Mutations in an antibody Fv designed against a polyhydroxyalkanoic acid system protein

The starting design was an antibody Fv that sat with its CDR-H2 loop against a largely hydrophobic patch on the target, a polyhydroxyalkanoic acid system protein from Bradymonadaceae. All structures and outcomes here were computed rather than measured, with binding changes reflecting how a structure prediction model rated each variant's interface.

Target sequence: MADITIRRAHGMDHAEAKDKVHQIVDDLDYVDTAKWNGDGTKADIKGKGFKGDVAVTDTELVVNINLKLFAKPLKGKIEDQINKRMDSYFA

Starting design: VH: EVQLVESGGGLVQPGRSLRLSCTTSGFTLSRYDISWFRQAPGKGLEWVGFIMFILGVTTAEYAAFVKGRFTISRDDSRSIAYLQMTSLKPEDTAVYYCSRTDDNGTAFAYWGQGTLVTVSS VL: DILMTQTPLSLSVTPGQPASISCKSSQSLVDSDGDIYLYWYLQKPGQSPQLLIYEASNRASGVPERFSGSGSGTDFTLKIRRVEAEDVGVYYCMQAYGVTRTFGQGTKVEIK

This is the structural model for those sequences.
Amino acid sequence: MADITIRRAHGMDHAEAKDKVHQIVDDLDYVDTAKWNGDGTKADIKGKGFKGDVAVTDTELVVNINLKLFAKPLKGKIEDQINKRMDSYFA
Amino acid sequence: EVQLVESGGGLVQPGRSLRLSCTTSGFTLSRYDISWFRQAPGKGLEWVGFIMFILGVTTAEYAAFVKGRFTISRDDSRSIAYLQMTSLKPEDTAVYYCSRTDDNGTAFAYWGQGTLVTVSS
Amino acid sequence: DILMTQTPLSLSVTPGQPASISCKSSQSLVDSDGDIYLYWYLQKPGQSPQLLIYEASNRASGVPERFSGSGSGTDFTLKIRRVEAEDVGVYYCMQAYGVTRTFGQGTKVEIK
């Protein structure tokens, strides 16, 4: 079970949603690595204090984050910021 | 090269405030964690707190003895981290060090030279 | 807070002889991925601390091979295979398991 799971309905067609999620991942400068699957619908991401994945389905964007031990007490602050950032992308 | 230089130490009366600076170079401050440590004369090392950057979030955590008296902040445009100390006590007398973490947030390979704070009447 | 206990607190060593320092933590410093959050520092007289060993057993950059770290769980050891004059100072173990950081009391190493 991921430490943080965030889901957002995107309201876009599949091609638009894929383009958007790639733009979002590319804009995240705190992501050290991103490894996309063969059809570009899911990325495994890593950075300081975390690993996770970002996926797009026909209907929603799904973000899963696992935190390293030293970052777990910060889960609430991190989740709040991710939610605010997602709100700005899908406003 | 990574460098950290502490400044702002000196003699201060009990109950007063003092701000220490940690001037950094050789890395992008907004991307890294800065920790403050202290060492009272003739005593061991003690962690004071840190300001960390995780998943786009900047936040600070403190050792229990701080009890809300100290605040760690930073000015990314000037590459300076700060330790604001208030309600200072004689037991806060120490050399204060700033240090930058490794990429995992746990190892402190880069240290400044320290700055002495003396809290005395 | 995780309590860190070092033994001995003072050690007097003949040059060229081995030295061993023990560090015990009040709880395991190993996470579910197997990572170990135990670190060793040396503070030479009049200097800032310097990192010697990270994650229990890895030498930091520039640290001579005579230094080695070992242990897991709650019991950790720093060894100096052959002590040299430049090794004098105070050795600290530190935990970085959770959000806090705690040092041992320090072990002062002197040449006799």

Numbering is sequential along each chain and follows no antibody scheme. Binder residues are marked VH or VL, and unmarked residues belong to the target.

VH Met52, Phe53, Ile54, Leu55 and Val57 together covered target Tyr30, Phe50, Ile65, Phe70, Leu74 and Ile78. VH Thr106 also met Phe70, and VL Tyr97 lay against Leu69. Around this patch, salt bridges joined VH Arg31 to Asp29, VH Asp33 to Lys48, and VL Asp31, Asp33 and Asp35 to target Lys68.

1. VH F53V improved the modelled interface and became the working design. Valine kept both the packing against Tyr30 and the backbone hydrogen bond to Lys48. Nearby, VH Ile54 gained Leu74, while Tyr30 met VH Arg31 and lost VH Leu55. The aromatic ring seemed dispensable, and a smaller, beta-branched side chain may have let the loop settle better.

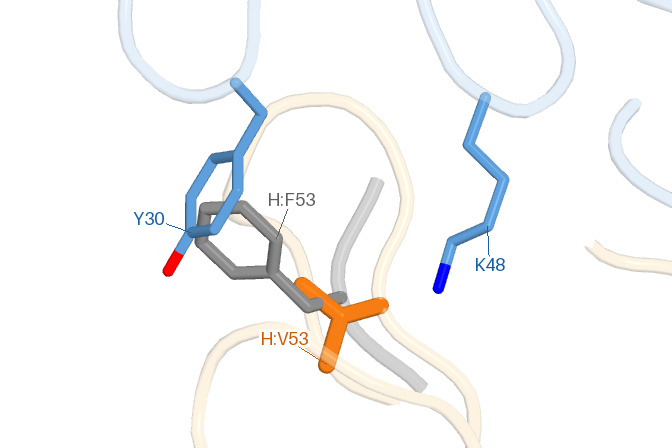
VH F53V beside target Tyr30 and Lys48, with the old side chain in gray, the new one in orange and target residues in blue. Dashes in these pictures mark polar contacts in a single prediction; only those that persist from model to model count as bonds in the text.

2. VH R31M with VL D33N ranked worse and was not kept. Methionine lay against Tyr30 as arginine had, but asparagine lost the salt bridges to Lys51 and Lys68. The bridges from VL Asp31 and VL Asp35 to Lys68 also disappeared, as did the contact of VL Val99 with Phe70. Weakening the acidic cluster was a plausible cause, though neither mutation was tested alone.

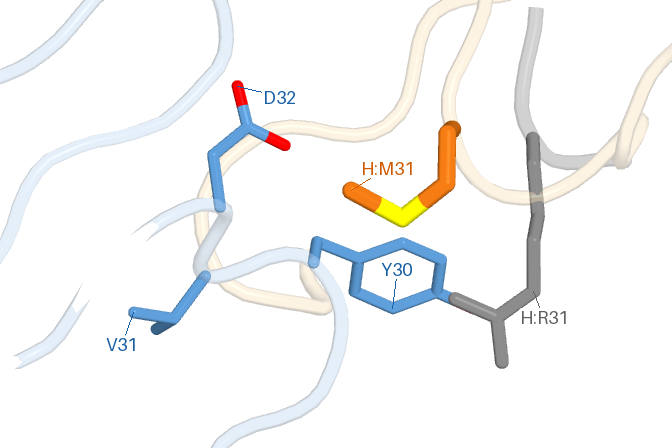
VH R31M with target Tyr30, Val31 and Asp32.

3. For VH S30I/G56N with VL D33N, predicted affinity was lower, and the working design stood. Both new VH side chains packed against Tyr30, which the old residues had only grazed, and VH Arg31 gained a salt bridge to Asp32. VL Asn33 again held neither lysine, and VL Asp31 lost Lys68. The cost could have come from the missing charge or from either VH change.

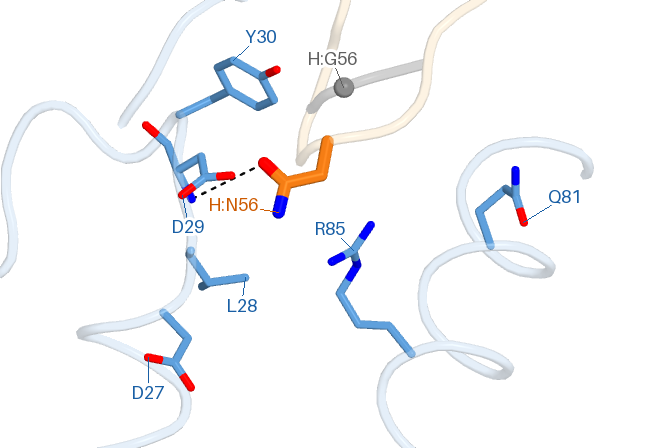
VH G56N with target Asp29, Tyr30, Gln81, Arg85 and their neighbors.

4. VH V53I was predicted to be neutral, so valine stayed. Isoleucine preserved the backbone hydrogen bond to Lys48 but not the packing against Tyr30, and VL Asp31 lost its bridge to Lys68. Either beta-branched residue appeared adequate at a position whose most consistent contact came from the main chain.

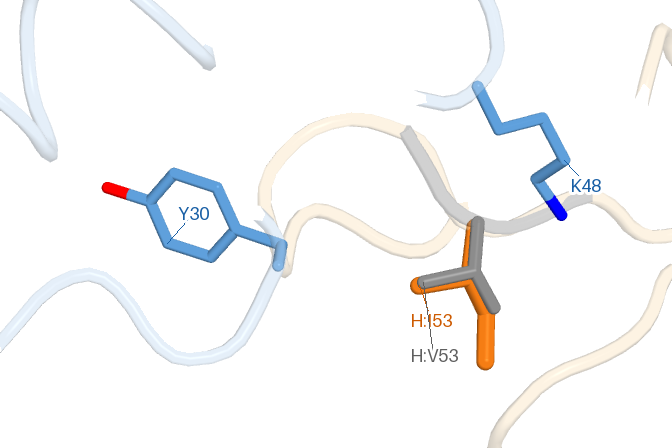
VH V53I with target Tyr30 and Lys48.

5. With VH L55P and VL D33F/Y97E, the modelled interface deteriorated sharply, and the candidate was dropped. VH Leu55 had reached Phe50, Ile65 and Ile78, whereas proline met only Tyr30. VL Phe33 exchanged salt bridges for packing against Phe50, Lys51, Asn66 and Lys68, while VL Glu97 remained on Leu69. VH Ile54 also lost Ala71, and VH Val57 lost Ile78. Short, rigid proline may have disrupted the hydrophobic center, but its effect could not be separated from the VL changes.

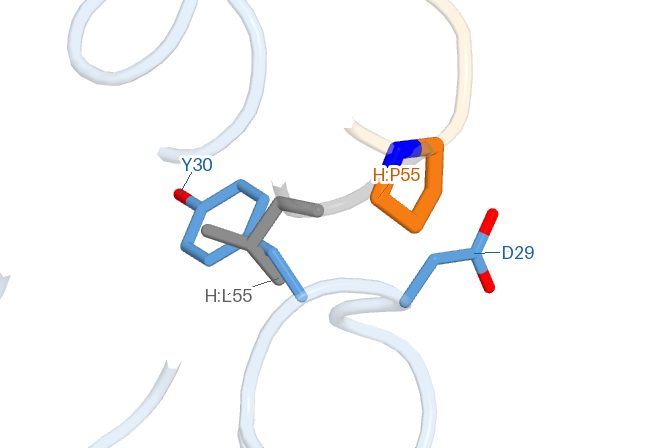
VH L55P with target Asp29 and Tyr30, the old binder superimposed on the new pose.

6. VH I54V was computed to be favorable and was carried forward. Valine retained Ala71, Leu74 and Ile78 while giving up isoleucine's contacts with Lys48 and Phe70, and the backbone of VH Leu55 gained a hydrogen bond to Gln81. Trimming the side chain by one carbon may have eased the loop's fit against the helical surface.

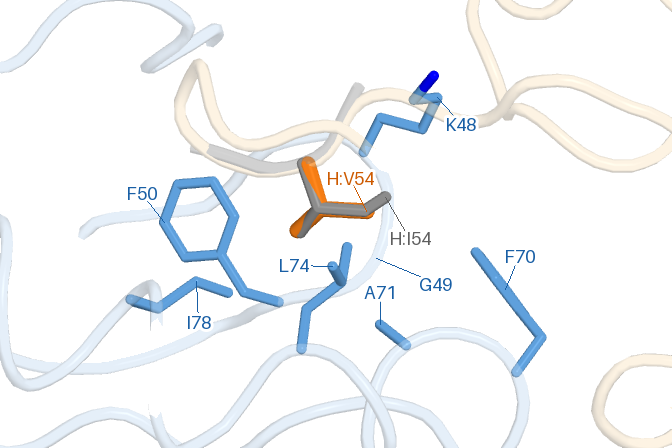
VH I54V among target Lys48, Gly49, Phe50, Phe70, Ala71, Leu74 and Ile78.

7. VH N104H left predicted affinity about the same and was not adopted. This CDR-H3 asparagine had only brushed Lys48 and Phe70, and histidine made no persistent contact, although VH Leu55 picked up Ile65. The result fitted a position at the margin of the interface.

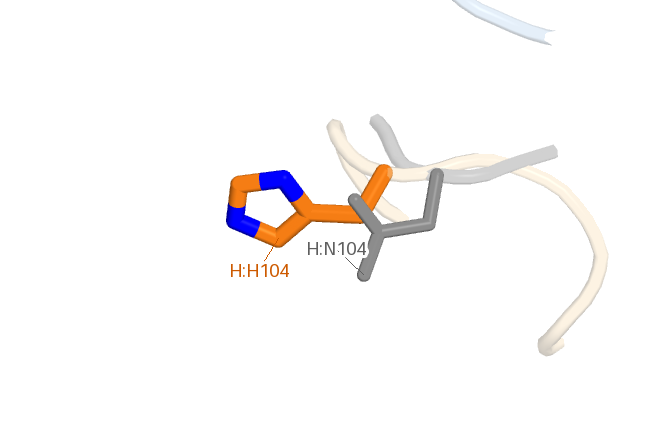
VH N104H, with no target residue close enough to be drawn.

8. VH G56I ranked far worse and was discarded. Glycine had made only glancing contact with Tyr30 and Gln81. Isoleucine packed against Gln81, Ile82 and Arg85, but the backbone hydrogen bond from VH Leu55 to Gln81 was lost. Glycine can adopt backbone angles that are difficult for isoleucine, so the added packing may have come at the expense of the loop's shape.

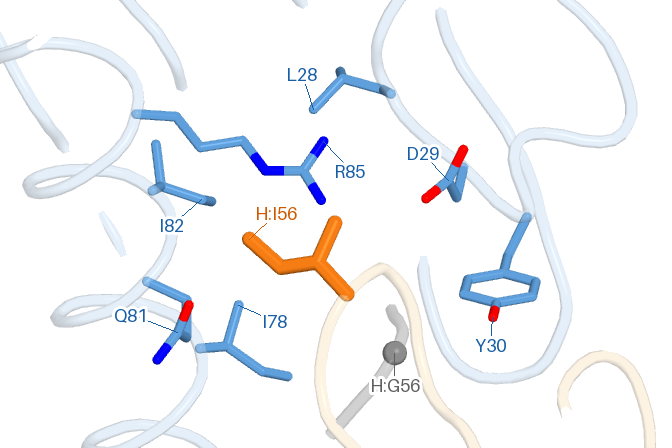
VH G56I with target Tyr30, Ile78, Gln81, Ile82, Arg85 and nearby residues.

9. Predicted affinity was higher with VH L55M/N104H, which became the working design. Methionine kept Phe50 and Ile78 and added Tyr30 and Ile65, though the hydrogen bond to Gln81 went. Histidine now packed against Asp32 and hydrogen-bonded to it. VH Val54 traded Ile78 for Gly49, and VH Arg31 left Tyr30. Since VH N104H alone had been neutral, the gain probably depended on flexible methionine fitting the hydrophobic patch, possibly with help from the new histidine contact.

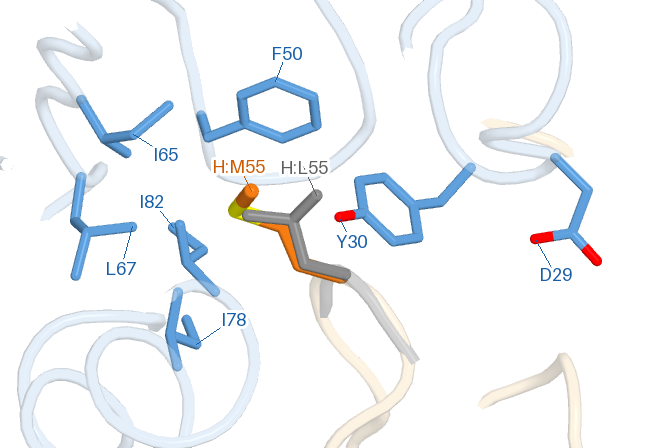
VH L55M among target Asp29, Tyr30, Phe50, Ile65, Leu67, Ile78 and Ile82.

10. VH R31K ranked about level with the working design, and arginine remained. Lysine formed a salt bridge with Asp29, which arginine was by then scarcely touching. An exposed ion pair often gains little over the same charges in water, which may explain the lack of benefit.

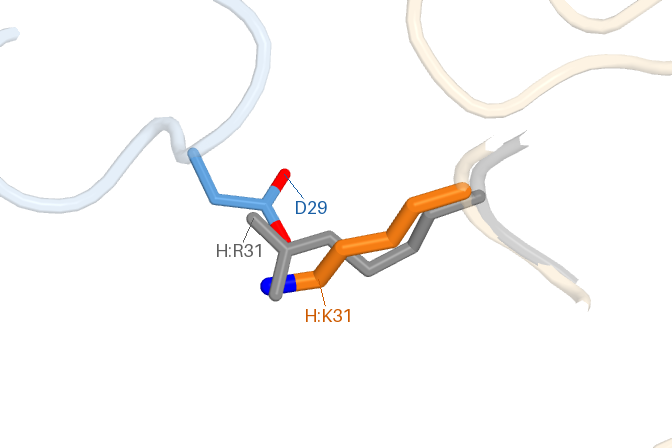
VH R31K with target Asp29.

11. VH M52L/T106I with VL G98S was predicted to be beneficial, and all three mutations were kept. VH Leu52 added Leu74 to methionine's contact with Phe70, and VH Ile106 added Lys48 to threonine's contact with the same ring. VL Ser98, like glycine, only skimmed Leu69 and Phe70. VH Val54 regained Ile78, and framework residue VH Glu61 reached Pro73. Better aliphatic packing around Phe70 was a reasonable explanation, though no mutation was isolated.

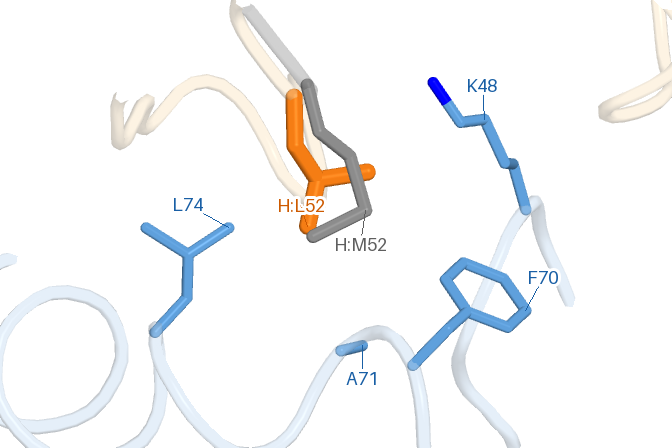
VH M52L with target Lys48, Phe70, Ala71 and Leu74.

12. VH F108E was computed to be unfavorable and was rejected. Neither residue made lasting contact with the target, so the contacts did not explain the result. A phenylalanine at the base of CDR-H3 commonly packs between VH and VL, where a charge could unsettle the support for the binding loops.

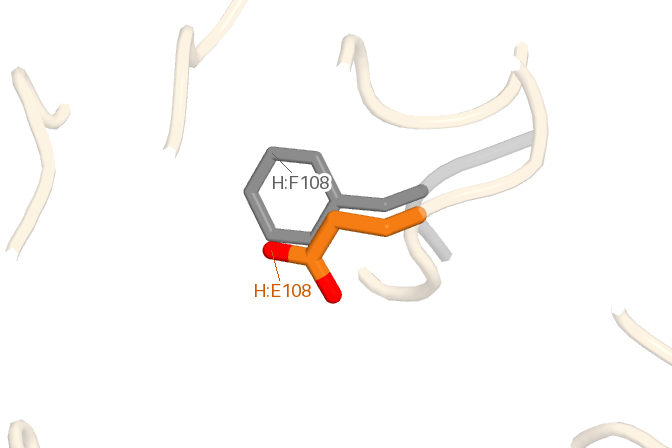
VH F108E, with no target residue within drawing distance.

13. VH D33Q/T59L was predicted to be strongly deleterious and went no further. Glutamine lost the salt bridge to Lys48 and merely grazed Phe70, while leucine kept threonine's contact with Leu74 and added Pro73. Also lost were the bridge from VH Arg31 to Asp29 and the backbone hydrogen bonds from VH Val53 to Lys48 and VH Thr58 to Lys77. Removing the charged partner of Lys48 may have loosened this polar network, but leucine could have shared the responsibility.

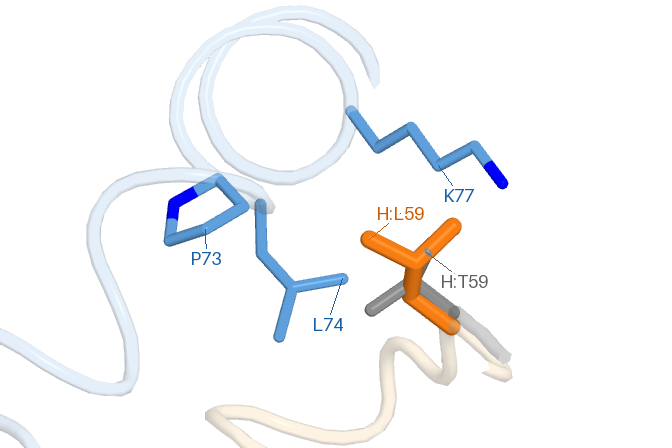
VH T59L with target Pro73, Leu74 and Lys77.

14. With VL Y37F, the modelled interface neither improved nor deteriorated, and tyrosine was retained. Phenylalanine stayed against Phe70 and added Lys68, while VH Glu61 lost Pro73. The ring appeared sufficient for this contact without its hydroxyl group.

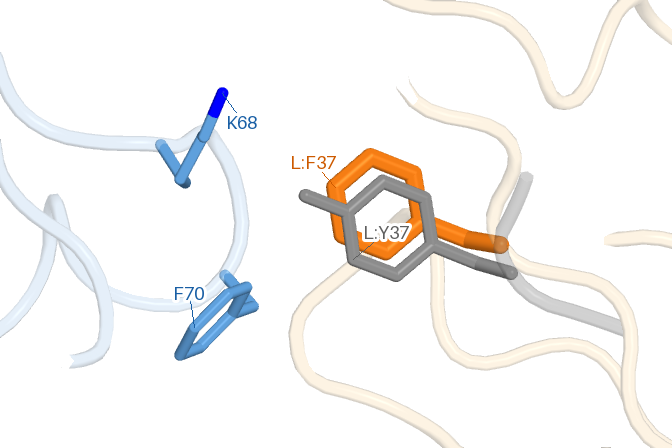
VL Y37F with target Lys68 and Phe70.

15. VH T101S with the reversion VL S98G ranked about the same, leaving the working design unchanged. VH residue 101 stayed clear of the target, and VL residue 98 still only brushed Leu69 and Phe70. VH Leu52 lost Leu74, VH Val54 lost Ile78 and VH Glu61 lost Pro73, without evident cost. This suggested that the gain in candidate 11 owed little to the serine or to those particular contacts.

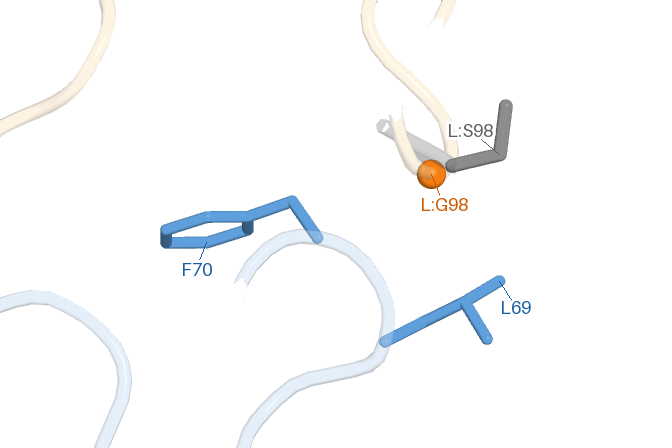
VL S98G with target Leu69 and Phe70.

16. VH T101N made no appreciable difference to predicted affinity and was not carried forward. Asparagine just reached Lys48, whereas threonine had no stable contact, and VL Ser98 settled against Leu69. The small polar residues tried at this position seemed interchangeable.

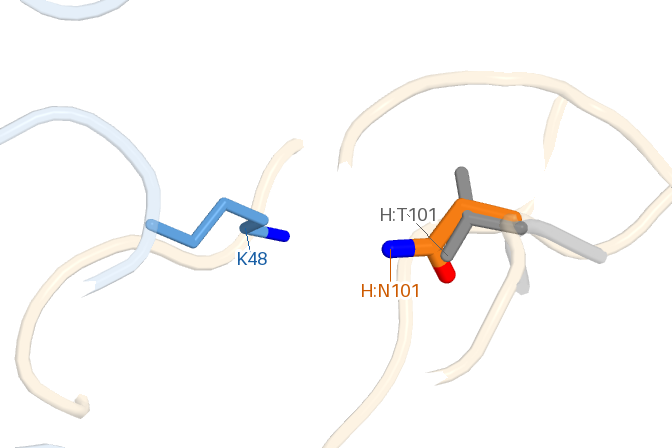
VH T101N with target Lys48.

The best design overall was candidate 11, carrying VH M52L/F53V/I54V/L55M/N104H/T106I and VL G98S. It ranked far better than the starting design, and its interface was predicted with confidence.

Final design: VH: EVQLVESGGGLVQPGRSLRLSCTTSGFTLSRYDISWFRQAPGKGLEWVGFILVVMGVTTAEYAAFVKGRFTISRDDSRSIAYLQMTSLKPEDTAVYYCSRTDDHGIAFAYWGQGTLVTVSS VL: DILMTQTPLSLSVTPGQPASISCKSSQSLVDSDGDIYLYWYLQKPGQSPQLLIYEASNRASGVPERFSGSGSGTDFTLKIRRVEAEDVGVYYCMQAYSVTRTFGQGTKVEIK

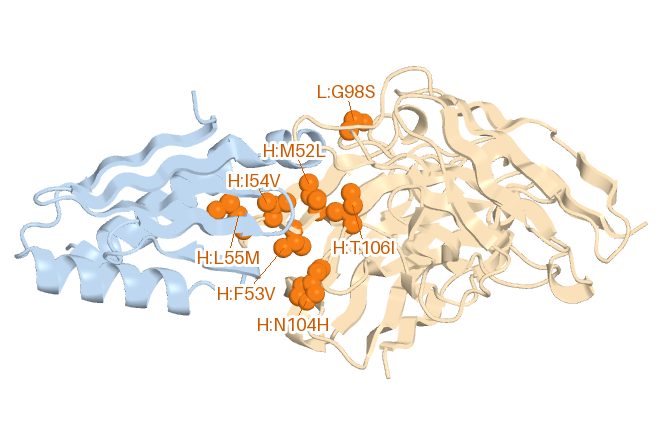
The whole final complex, with the target in pale blue, the binder in pale orange and side chains that differ from the start as orange spheres.

Against this target, the predictions favored an aliphatic CDR-H2 surface over Phe50, Ile65, Phe70, Leu74 and Ile78, with fit apparently counting for more than bulk. The preferred residues were valine or isoleucine at VH 53, valine at VH 54, methionine at VH 55 and glycine at VH 56, beside the unvaried VH Val57. Around Phe70, the best combination included VH Leu52 and VH Ile106, with either tyrosine or phenylalanine at VL 37.

The predictions also favored keeping acidic partners for the target's lysines: VH Asp33 for Lys48, and the CDR-L1 aspartates at VL 31, 33 and 35 for Lys68, with VL Asp33 also serving Lys51. Every candidate that removed one of these charges ranked worse, although each carried other mutations too. The clearest changes to avoid were isoleucine at VH 56 and glutamate at VH 108, with proline at VH 55 also suspect. Extra contacts at the rim brought no reliable predicted gain, and did not rescue candidates that lost central packing or the VH Asp33 or VL Asp33 salt bridges.